Q: The target is a DUF493 domain-containing protein from unclassified Candidatus Omnitrophota.

Target sequence: MSERLPSVPKLQFPIICHYRIIAVNRNEISVDIESVLKKFEVKTKLQDGNKSNKSNYLSFGVDINVKSKEEMCKVNSDLLNVEGVKMVL

Starting nanobody, numbered sequentially along the chain: QVQLQESGGGLVQAGGSLRLSCAASGTTDDILQMGWYRQAPGKEREFVATILWNGGTNYADSVKGRFTISRDNAKNTVYLQMNSLKPEDTAVYYCAVFERDEEDEGDFDDYWGQGTQVTVSS

Structure prediction before any mutation:
């Protein structure tokens, strides 16, 4: 569960969340991420972000219509459980 | 170059508590995430808890409600408060730091500690 400092008590669901997923550059990483995303209402295709010259990590973007605080936390924890996913921003 | 030193592990009875610490030293200007991972004998290393630069936290389902991650921003030190410990929490606990690469903004460097043993007896 991703917990943040409350700055505004205006979080009303559903809300479209913009996710950046940082993962190792390995075979099937995008397929494994997409498999997790099937459980949620994805609003955009999983998009590759900038790639580094080192190619050690990939950056993916996706928008998800999140229905509750519980689902918001579930998105983060499920993505972080994918082997090779290091950060969900 | 980032160097990590874990401490706080040990032997504890089930139901007990431990507090792990991990101090990051060296060049630590762009730390984006600090976290704890664990590896039990015969198993792969698994995610336990992470904390982002903005204070956001994430927990594995198996530790929610029992473990709390926190950090001291001034010291680049991350902590894991482990309560209600169970024998299945027995593992080597590793601290990890993820840092943005200044020369290649699309890349990240990860640094890992050597680990600290946590053993929970029944």
């Amino acid at each position: 569960m991703s917990e943040r400092l409350p700055s505004v008590p205006k979080l009303q669901f559903p809300i479209i969340c913009h996710y950046r997923i940082i993962a190792v550059n390995r075979n099937e990483i995008s397929v494994d991420i997409e498999s997790v995303l099937k459980k949620f209402e994805v609003k955009t295709k999983l998009q590759d972000g900038n790639k580094s010259n080192k190619s050690n990590y990939l950056s993916f973007g996706v928008d998800i219509n999140v229905k509750s605080k519980e689902e918001m936390c579930k998105v983060n924890s499920d993505l972080l459980n994918v082997e090779g996913v290091k950060m969900v921003l | 170059q980032v160097q990590l030193q874990e401490s706080g592990g040990g032997l504890v009875q089930a139901g007990g508590s431990l507090r792990l610490s991990c101090a990051a030293s060296g060049t630590t200007d762009d730390i984006l995430q600090m976290g704890w991972y664990r590896q039990a004998p015969g198993k792969e290393r698994e995610f336990v808890a992470t904390i982002l630069w903005n204070g956001g936290t994430n927990y594995a389902d198996s530790v929610k409600g029992r473990f709390t991650i926190s950090r001291d921003n001034a010291k680049n030190t991350v902590y894991l408060q482990m309560n209600s410990l169970k024998p299945e929490d027995t593992a080597v606990y590793y601290c990890a730091v993820f840092e943005r690469d200044e020369e290649d903004e699309g890349d990240f460097d990860d640094y890992w500690g050597q680990g600290t043993q946590v053993t929970v007896s029944s």

A: All structures and changes in binding described here are computed predictions, with no measurement to confirm them.

Q: Is phenylalanine in place of the binder's Tyr59 likely to hurt the interaction?

A: No, predicted binding stays about the same. This CDR2 residue only grazes the target's Ser77 with either ring, so its hydroxyl seems to add little. The starting design remains the template, meaning the best design so far, on which each variant is built.

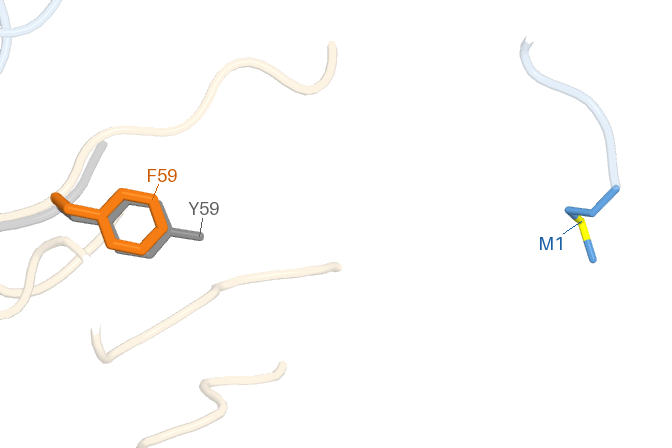
Phenylalanine in place of Tyr59 near the target's Met1, with the old side chain gray, the new one orange and target residues blue. Here and below, any dashes link polar atoms that lie close in one sampled model; the text follows the consensus of the predictions, so the two can differ.

Q: Would a variant with alanine in place of the binder's Gly55 bind less well than the template?

A: No, it is predicted to bind about as well. Neither residue makes lasting contact with the target from this spot in CDR2, and the template keeps glycine.

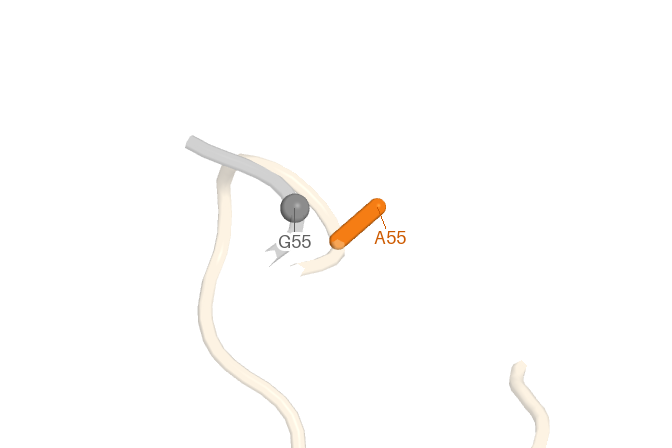
Alanine in place of Gly55, with no target residue near enough to draw.

Q: Is predicted binding lower or higher with proline in place of Glu105 and glutamate in place of Asp110, both in CDR3?

A: Higher. Asp110 hydrogen-bonds to the target's Tyr57. The longer glutamate keeps that bond, packs against Tyr57 and Lys86, and forms a salt bridge with the lysine. That extra reach is a plausible cause, although Pro105, which like the old residue has no stable target contact, may help by stiffening the loop. Both enter the template.

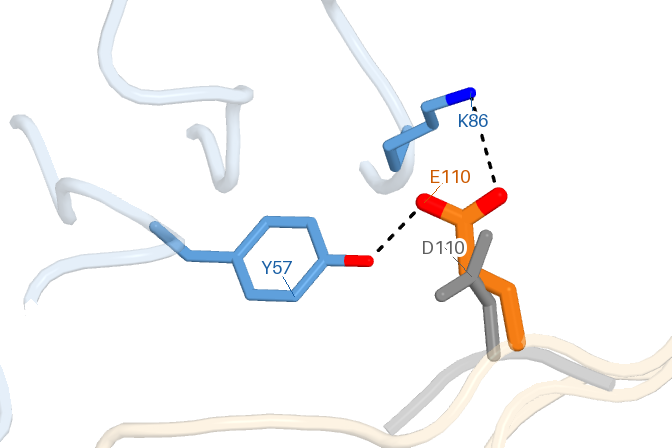
Glutamate in place of Asp110, with the target's Tyr57 and Lys86.

Q: Does proline in place of the binder's Phe108 give better affinity than the template has?

A: No, predicted affinity is poorer. This CDR3 ring lies against the target's Ile22, Tyr57 and Met87, a largely hydrophobic patch on its strands. The variant has no reliable modelled pose, but proline probably covers less of the patch and may distort the loop. Phenylalanine stays.

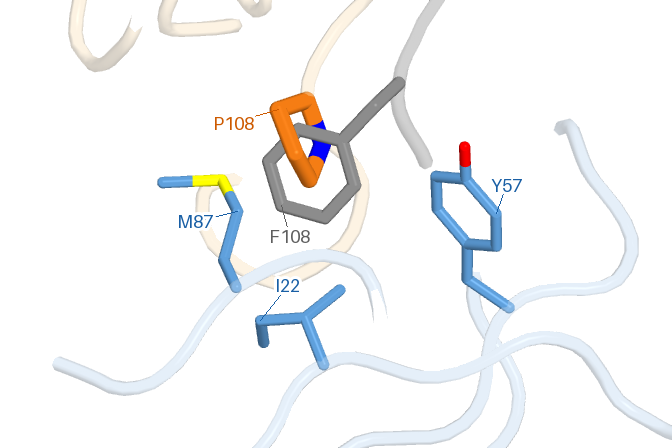
Proline in place of Phe108, with the target's Ile22, Tyr57 and Met87.

Q: Is leucine in place of Thr50, in CDR2, expected to weaken the interaction?

A: Yes, the prediction is much worse. Threonine only brushes the target's Leu80, and with leucine the binder cannot be placed with confidence. The larger side chain may crowd the interface or its own neighbors, though so faint a contact does not explain the loss. Threonine is kept.

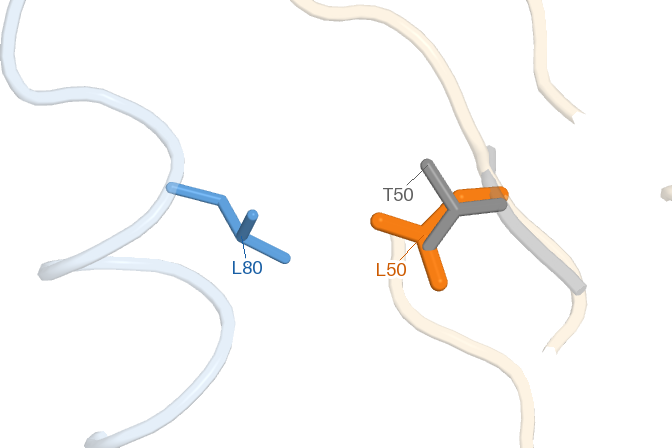
Leucine in place of Thr50, with the target's Leu80.

Q: Would the binder do less well with asparagine in place of Asp104 and glutamine in place of Asp107?

A: Yes, it is predicted to bind far less well. These CDR3 aspartates hold a target loop. Asp104 hydrogen-bonds to Ser52 and the backbone of Asn53 and Lys54, while Asp107 bonds to Asn56 and packs along the same stretch. The variant's pose is uncertain. Neutral amides may be weaker partners for the loop's hydrogen-bond donors, but neither substitution can be blamed alone. Both aspartates stay.

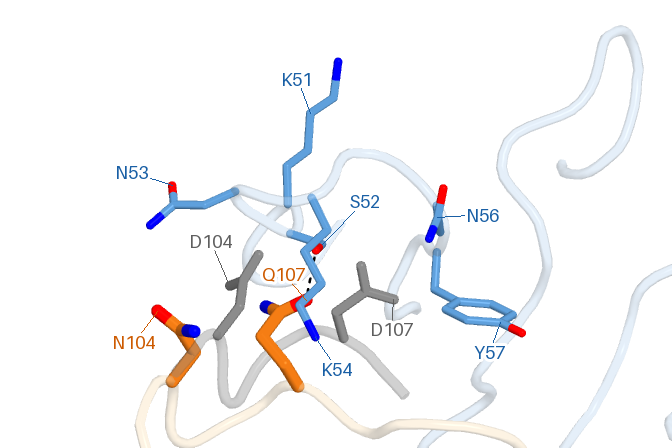
Asparagine in place of Asp104 and glutamine in place of Asp107, with the target's Lys51 to Lys54, Asn56 and Tyr57.

Q: Does computed binding fall or rise with leucine in place of Phe98, in CDR3?

A: It rises. Phenylalanine rests on the target's Lys86 and Met87, and leucine on Met87 alone. The binder's Leu52 now reaches Met87 too, while its Asn58 and Glu110 stop packing against the target's Asn76 and Tyr57, respectively. A smaller hydrophobic side chain may let the binder settle better around the methionine. Leu98 joins the template.

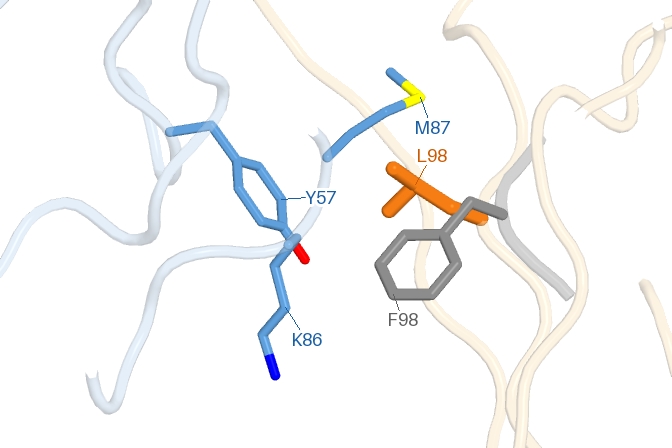
Leucine in place of Phe98, with the target's Tyr57, Lys86 and Met87.

Q: Does tryptophan in place of that Leu98 improve affinity?

A: No, predicted affinity is much poorer. Tryptophan touches the target's Lys86 as well as Met87, but the binder's Leu52 loses Met87 and its Glu110 no longer packs against Lys86. Leucine, phenylalanine and tryptophan fare worse in order of size, which suggests that bulk here displaces useful neighbors. Leucine stays.

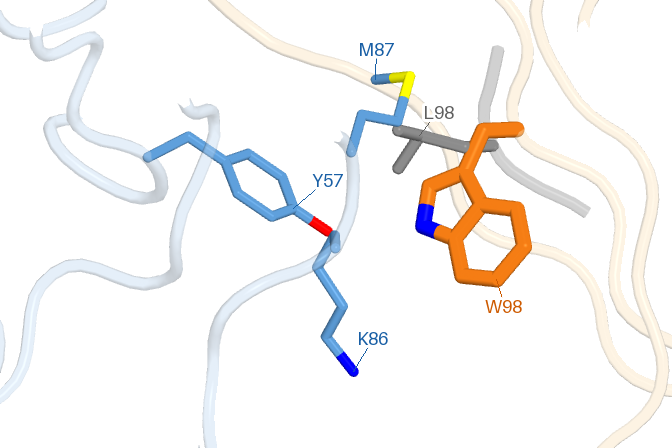
Tryptophan in place of Leu98, with the target's Tyr57, Lys86 and Met87.

Q: Are isoleucine in place of Leu32, in CDR1, and leucine in place of Phe108 likely to hurt?

A: Yes, predicted binding drops sharply. Residue 32 still meets the target's Met87, and residue 108 still meets Ile22 and Tyr57. Elsewhere, the binder's Leu98 gains contact with Lys86 and its Leu52 loses Met87. Such modest shifts hardly explain the drop. Side-chain shape may matter at either position, and the template takes neither substitution.

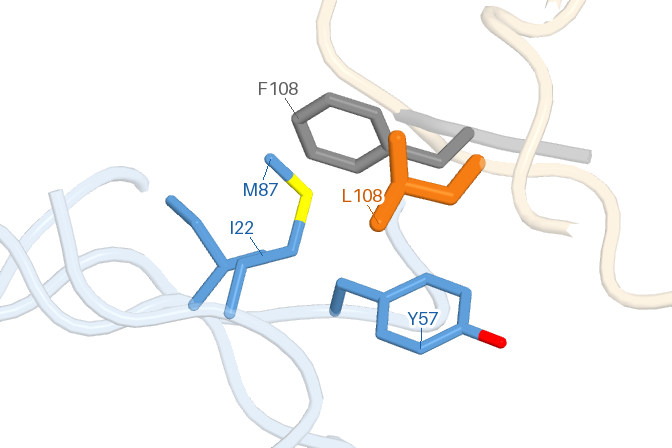
Leucine in place of Phe108, with the target's Ile22, Tyr57 and Met87.

Q: Would a variant with tyrosine in place of Gln33, in CDR1, bind less well than the template?

A: Yes, far less well, by prediction. Glutamine hydrogen-bonds to the backbone of the target's Lys86 and lies against Met87. No dependable pose emerges with tyrosine, whose rigid ring probably cannot reproduce the amide's bond in that space. Glutamine is retained.

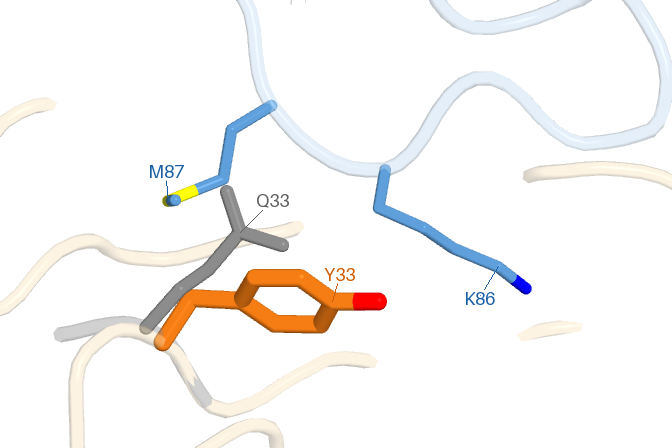
Tyrosine in place of Gln33, with the target's Lys86 and Met87.

Q: Is predicted binding lower or higher with isoleucine in place of Asn58 and arginine in place of Gly106?

A: Much lower. Asn58, in CDR2, hydrogen-bonds to Asn76 and packs against Leu80 on the target's helix, whereas Gly106, in CDR3, has no lasting contact. The variant's placement is unresolved. Isoleucine cannot make that side-chain bond, and arginine could disturb the acidic CDR3 loop, so either may be responsible. Both are dropped.

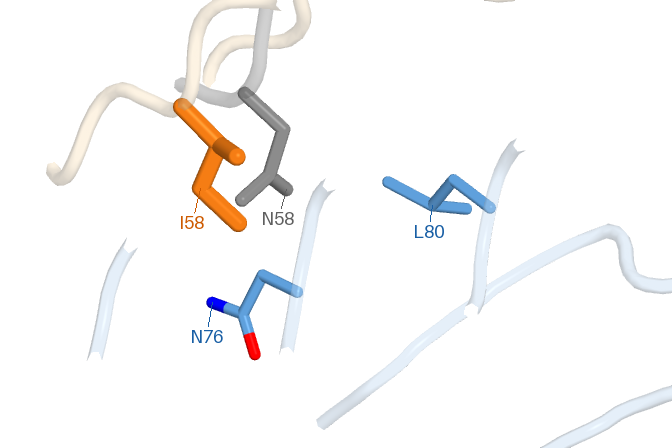
Isoleucine in place of Asn58, with the target's Asn76 and Leu80.

Q: Do serine in place of Gly106 and glutamine in place of Glu110 give the binder better affinity?

A: No, computed affinity is far poorer, and the pose is unreliable. Glutamine lacks the charge behind Glu110's salt bridge to the target's Lys86. Gly106 has no target contact to lose, but its flexibility may matter, so the loss cannot be assigned to the salt bridge alone. The template is unchanged.

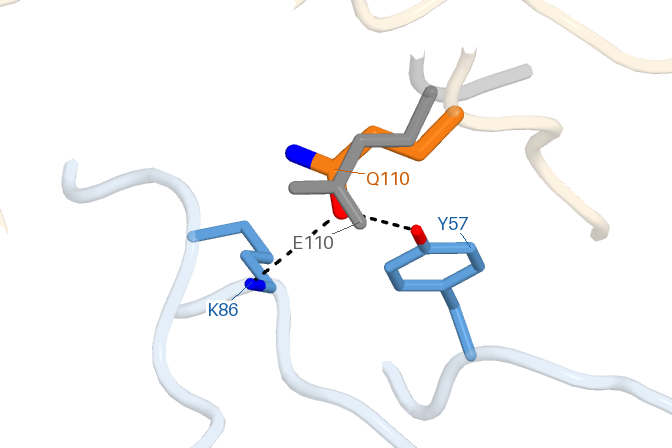
Glutamine in place of Glu110, with the target's Tyr57 and Lys86.

Q: Are leucine in place of Gln33 and threonine in place of Asp107 expected to harm the interaction?

A: Yes, the prediction is far worse, with no trustworthy pose. Leucine, like tyrosine, lacks the amide that bonds to the backbone of the target's Lys86. Asp107 only skims the target's Asn56 and Tyr57 in this template, which makes the lost amide a tempting explanation, but the effects are not separated. Neither substitution is kept.

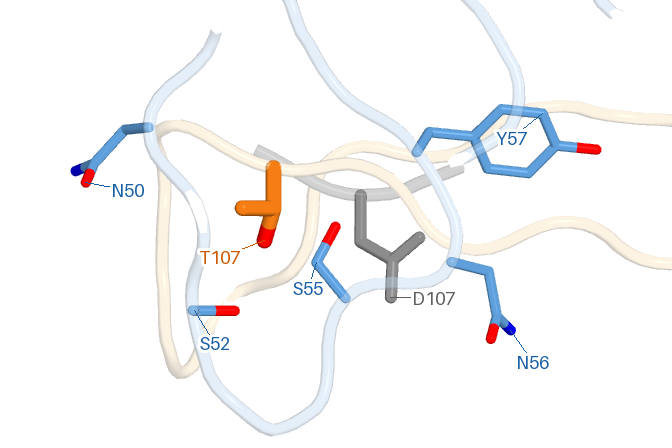
Threonine in place of Asp107, with the target's Asn50, Ser52, Ser55, Asn56 and Tyr57.

Q: Would the binder do less well with serine in place of Gly106 and arginine in place of Phe108?

A: Yes, predicted binding is much weaker, and no clear pose is found. Arginine puts a charge where phenylalanine covers the target's Ile22 and Tyr57, probably a poor match. Serine at 106 again comes with another substitution, so its own effect remains unknown. Both are discarded.

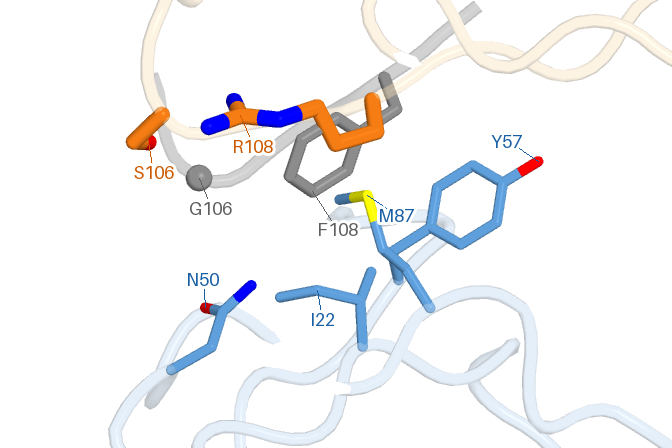
Arginine in place of Phe108 and serine in place of Gly106, laid onto the template's pose, with the target's Ile22, Asn50, Tyr57 and Met87.

Q: Is computed binding lower or higher with lysine in place of Glu99 and leucine in place of Asp109?

A: Higher. Neither CDR3 position holds a steady target contact before or after. However, the binder's Leu98 gains packing against Tyr57, Asp104 packs against Ser52, and Asp107 gains a hydrogen bond to the backbone of Ser55. Easing repulsion within this very acidic loop may help it adopt a better shape. The pair enters the template, with the credit undivided.

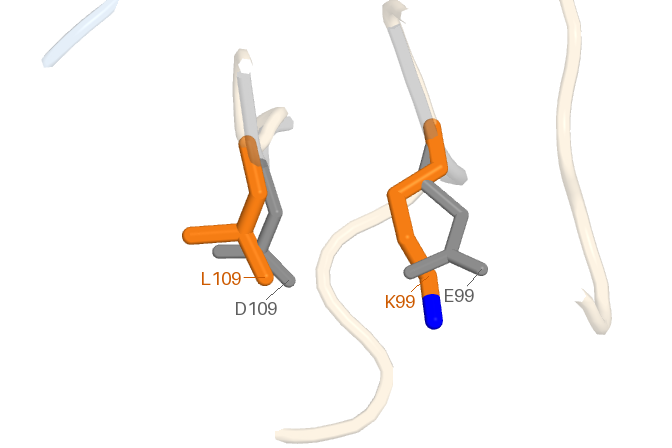
Lysine in place of Glu99 and leucine in place of Asp109, with no target residue near enough to draw.

Q: Do valine in place of Asp104 and serine in place of Asp107 improve the binder's affinity?

A: No, predicted affinity is much poorer. The aspartates now form a web of hydrogen bonds along the target from Ser52 to Tyr57, largely to its backbone. Valine merely rests against Lys54, and serine touches and bonds to Ser55 alone. A new bond from the binder's Lys64 to the target's Ser77 apparently cannot compensate. The aspartates remain.

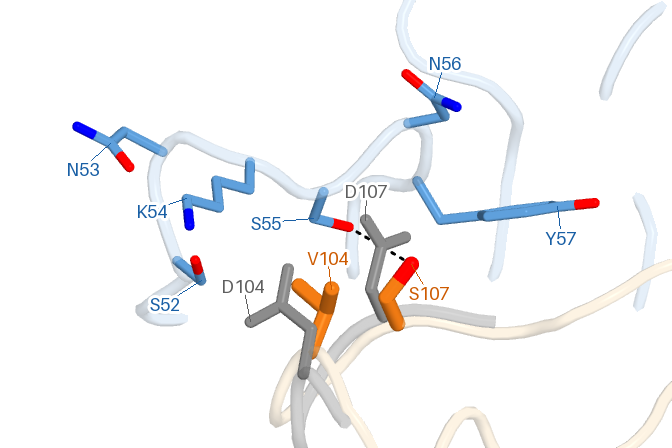
Valine in place of Asp104 and serine in place of Asp107, with the target's Ser52 to Tyr57.

Q: Are glycine in place of Asp30, in CDR1, and tyrosine in place of Gly56, in CDR2, likely to hurt?

A: No, predicted binding is about unchanged. Residue 30 has no stable target contact either way. Tyrosine adds a hydrogen bond to the target's Asn76 that glycine lacks, but the binder's Leu52 loses Met87, and these may cancel. The template stays as it is.

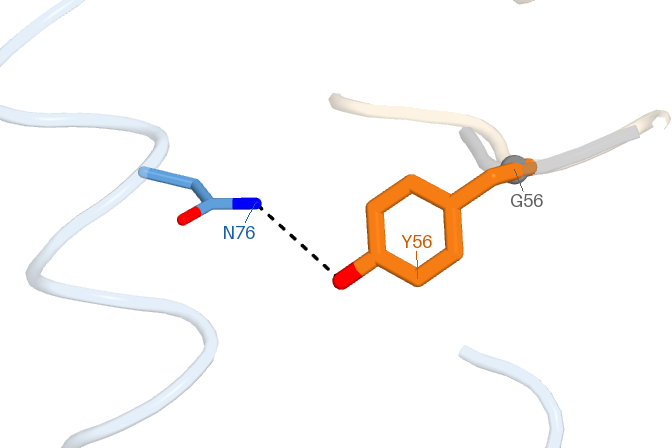
Tyrosine in place of Gly56, with the target's Asn76.

Q: Would a variant with isoleucine in place of Trp53, plus tyrosine in place of Gly56, bind less well?

A: No, about as well, by prediction. Neither residue at 53, in CDR2, engages the target steadily. Tyr56 again bonds to the target's Asn76 while the binder's Leu52 loses Met87, suggesting that this trade comes from the tyrosine. Neither substitution is adopted.

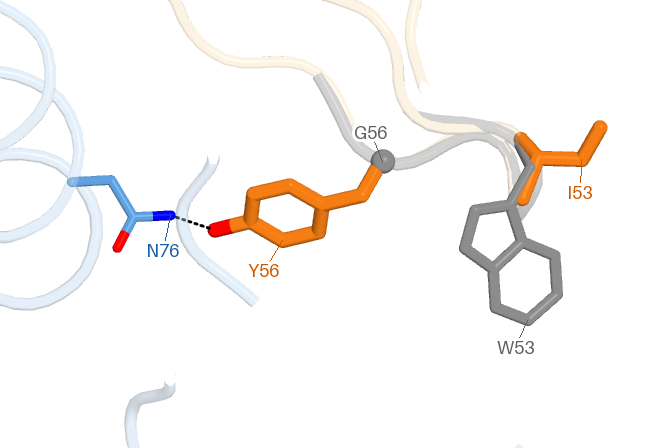
Tyrosine in place of Gly56 and isoleucine in place of Trp53, with the target's Asn76.

Q: Which design is best overall?

A: The one carrying Leu98, Lys99, Pro105, Leu109 and Glu110, all in CDR3. It is predicted to bind far better than the starting design, with a confidently modelled interface.

Final sequence: QVQLQESGGGLVQAGGSLRLSCAASGTTDDILQMGWYRQAPGKEREFVATILWNGGTNYADSVKGRFTISRDNAKNTVYLQMNSLKPEDTAVYYCAVLKRDEEDPGDFLEYWGQGTQVTVSS

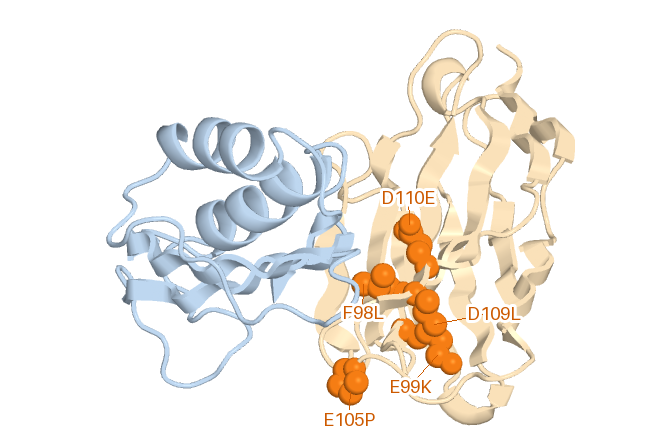
The final complex, with the target pale blue, the binder pale orange and side chains that differ from the start as orange spheres.

Q: What does this target want from a binder?

A: The predictions favor a close hydrophobic fit on its strands. The binder's Leu32, Leu52 and Leu98 gather around the target's Met87, and Phe108 covers Ile22 and Tyr57. Position 98 does best with a modest aliphatic side chain, and no variant lacking the ring at 108 matches its template.

Around that core, they favor well-placed polar groups: the binder's Gln33 for the backbone of Lys86, Glu110 for that lysine's charge, and Asp104 and Asp107 for the loop running from Ser52 to Asn56. On the target's helix, the binder's Asn58 bonds to Asn76, Phe47 rests on Ser77 and Leu80, and Asp61 pairs with Lys74, though the last two binder positions are untested.

The predictions argue against bulky rings at binder positions 33 and 98, leucine at 50, proline at 108, and replacing the aspartates at 104 and 107 together. Changes to Gly106 deserve caution, although they appear only in pairs. Removing acids at 99 and 109, which do not hold the target, is favored as a pair, while an added hydrogen bond from position 56 brings no predicted gain.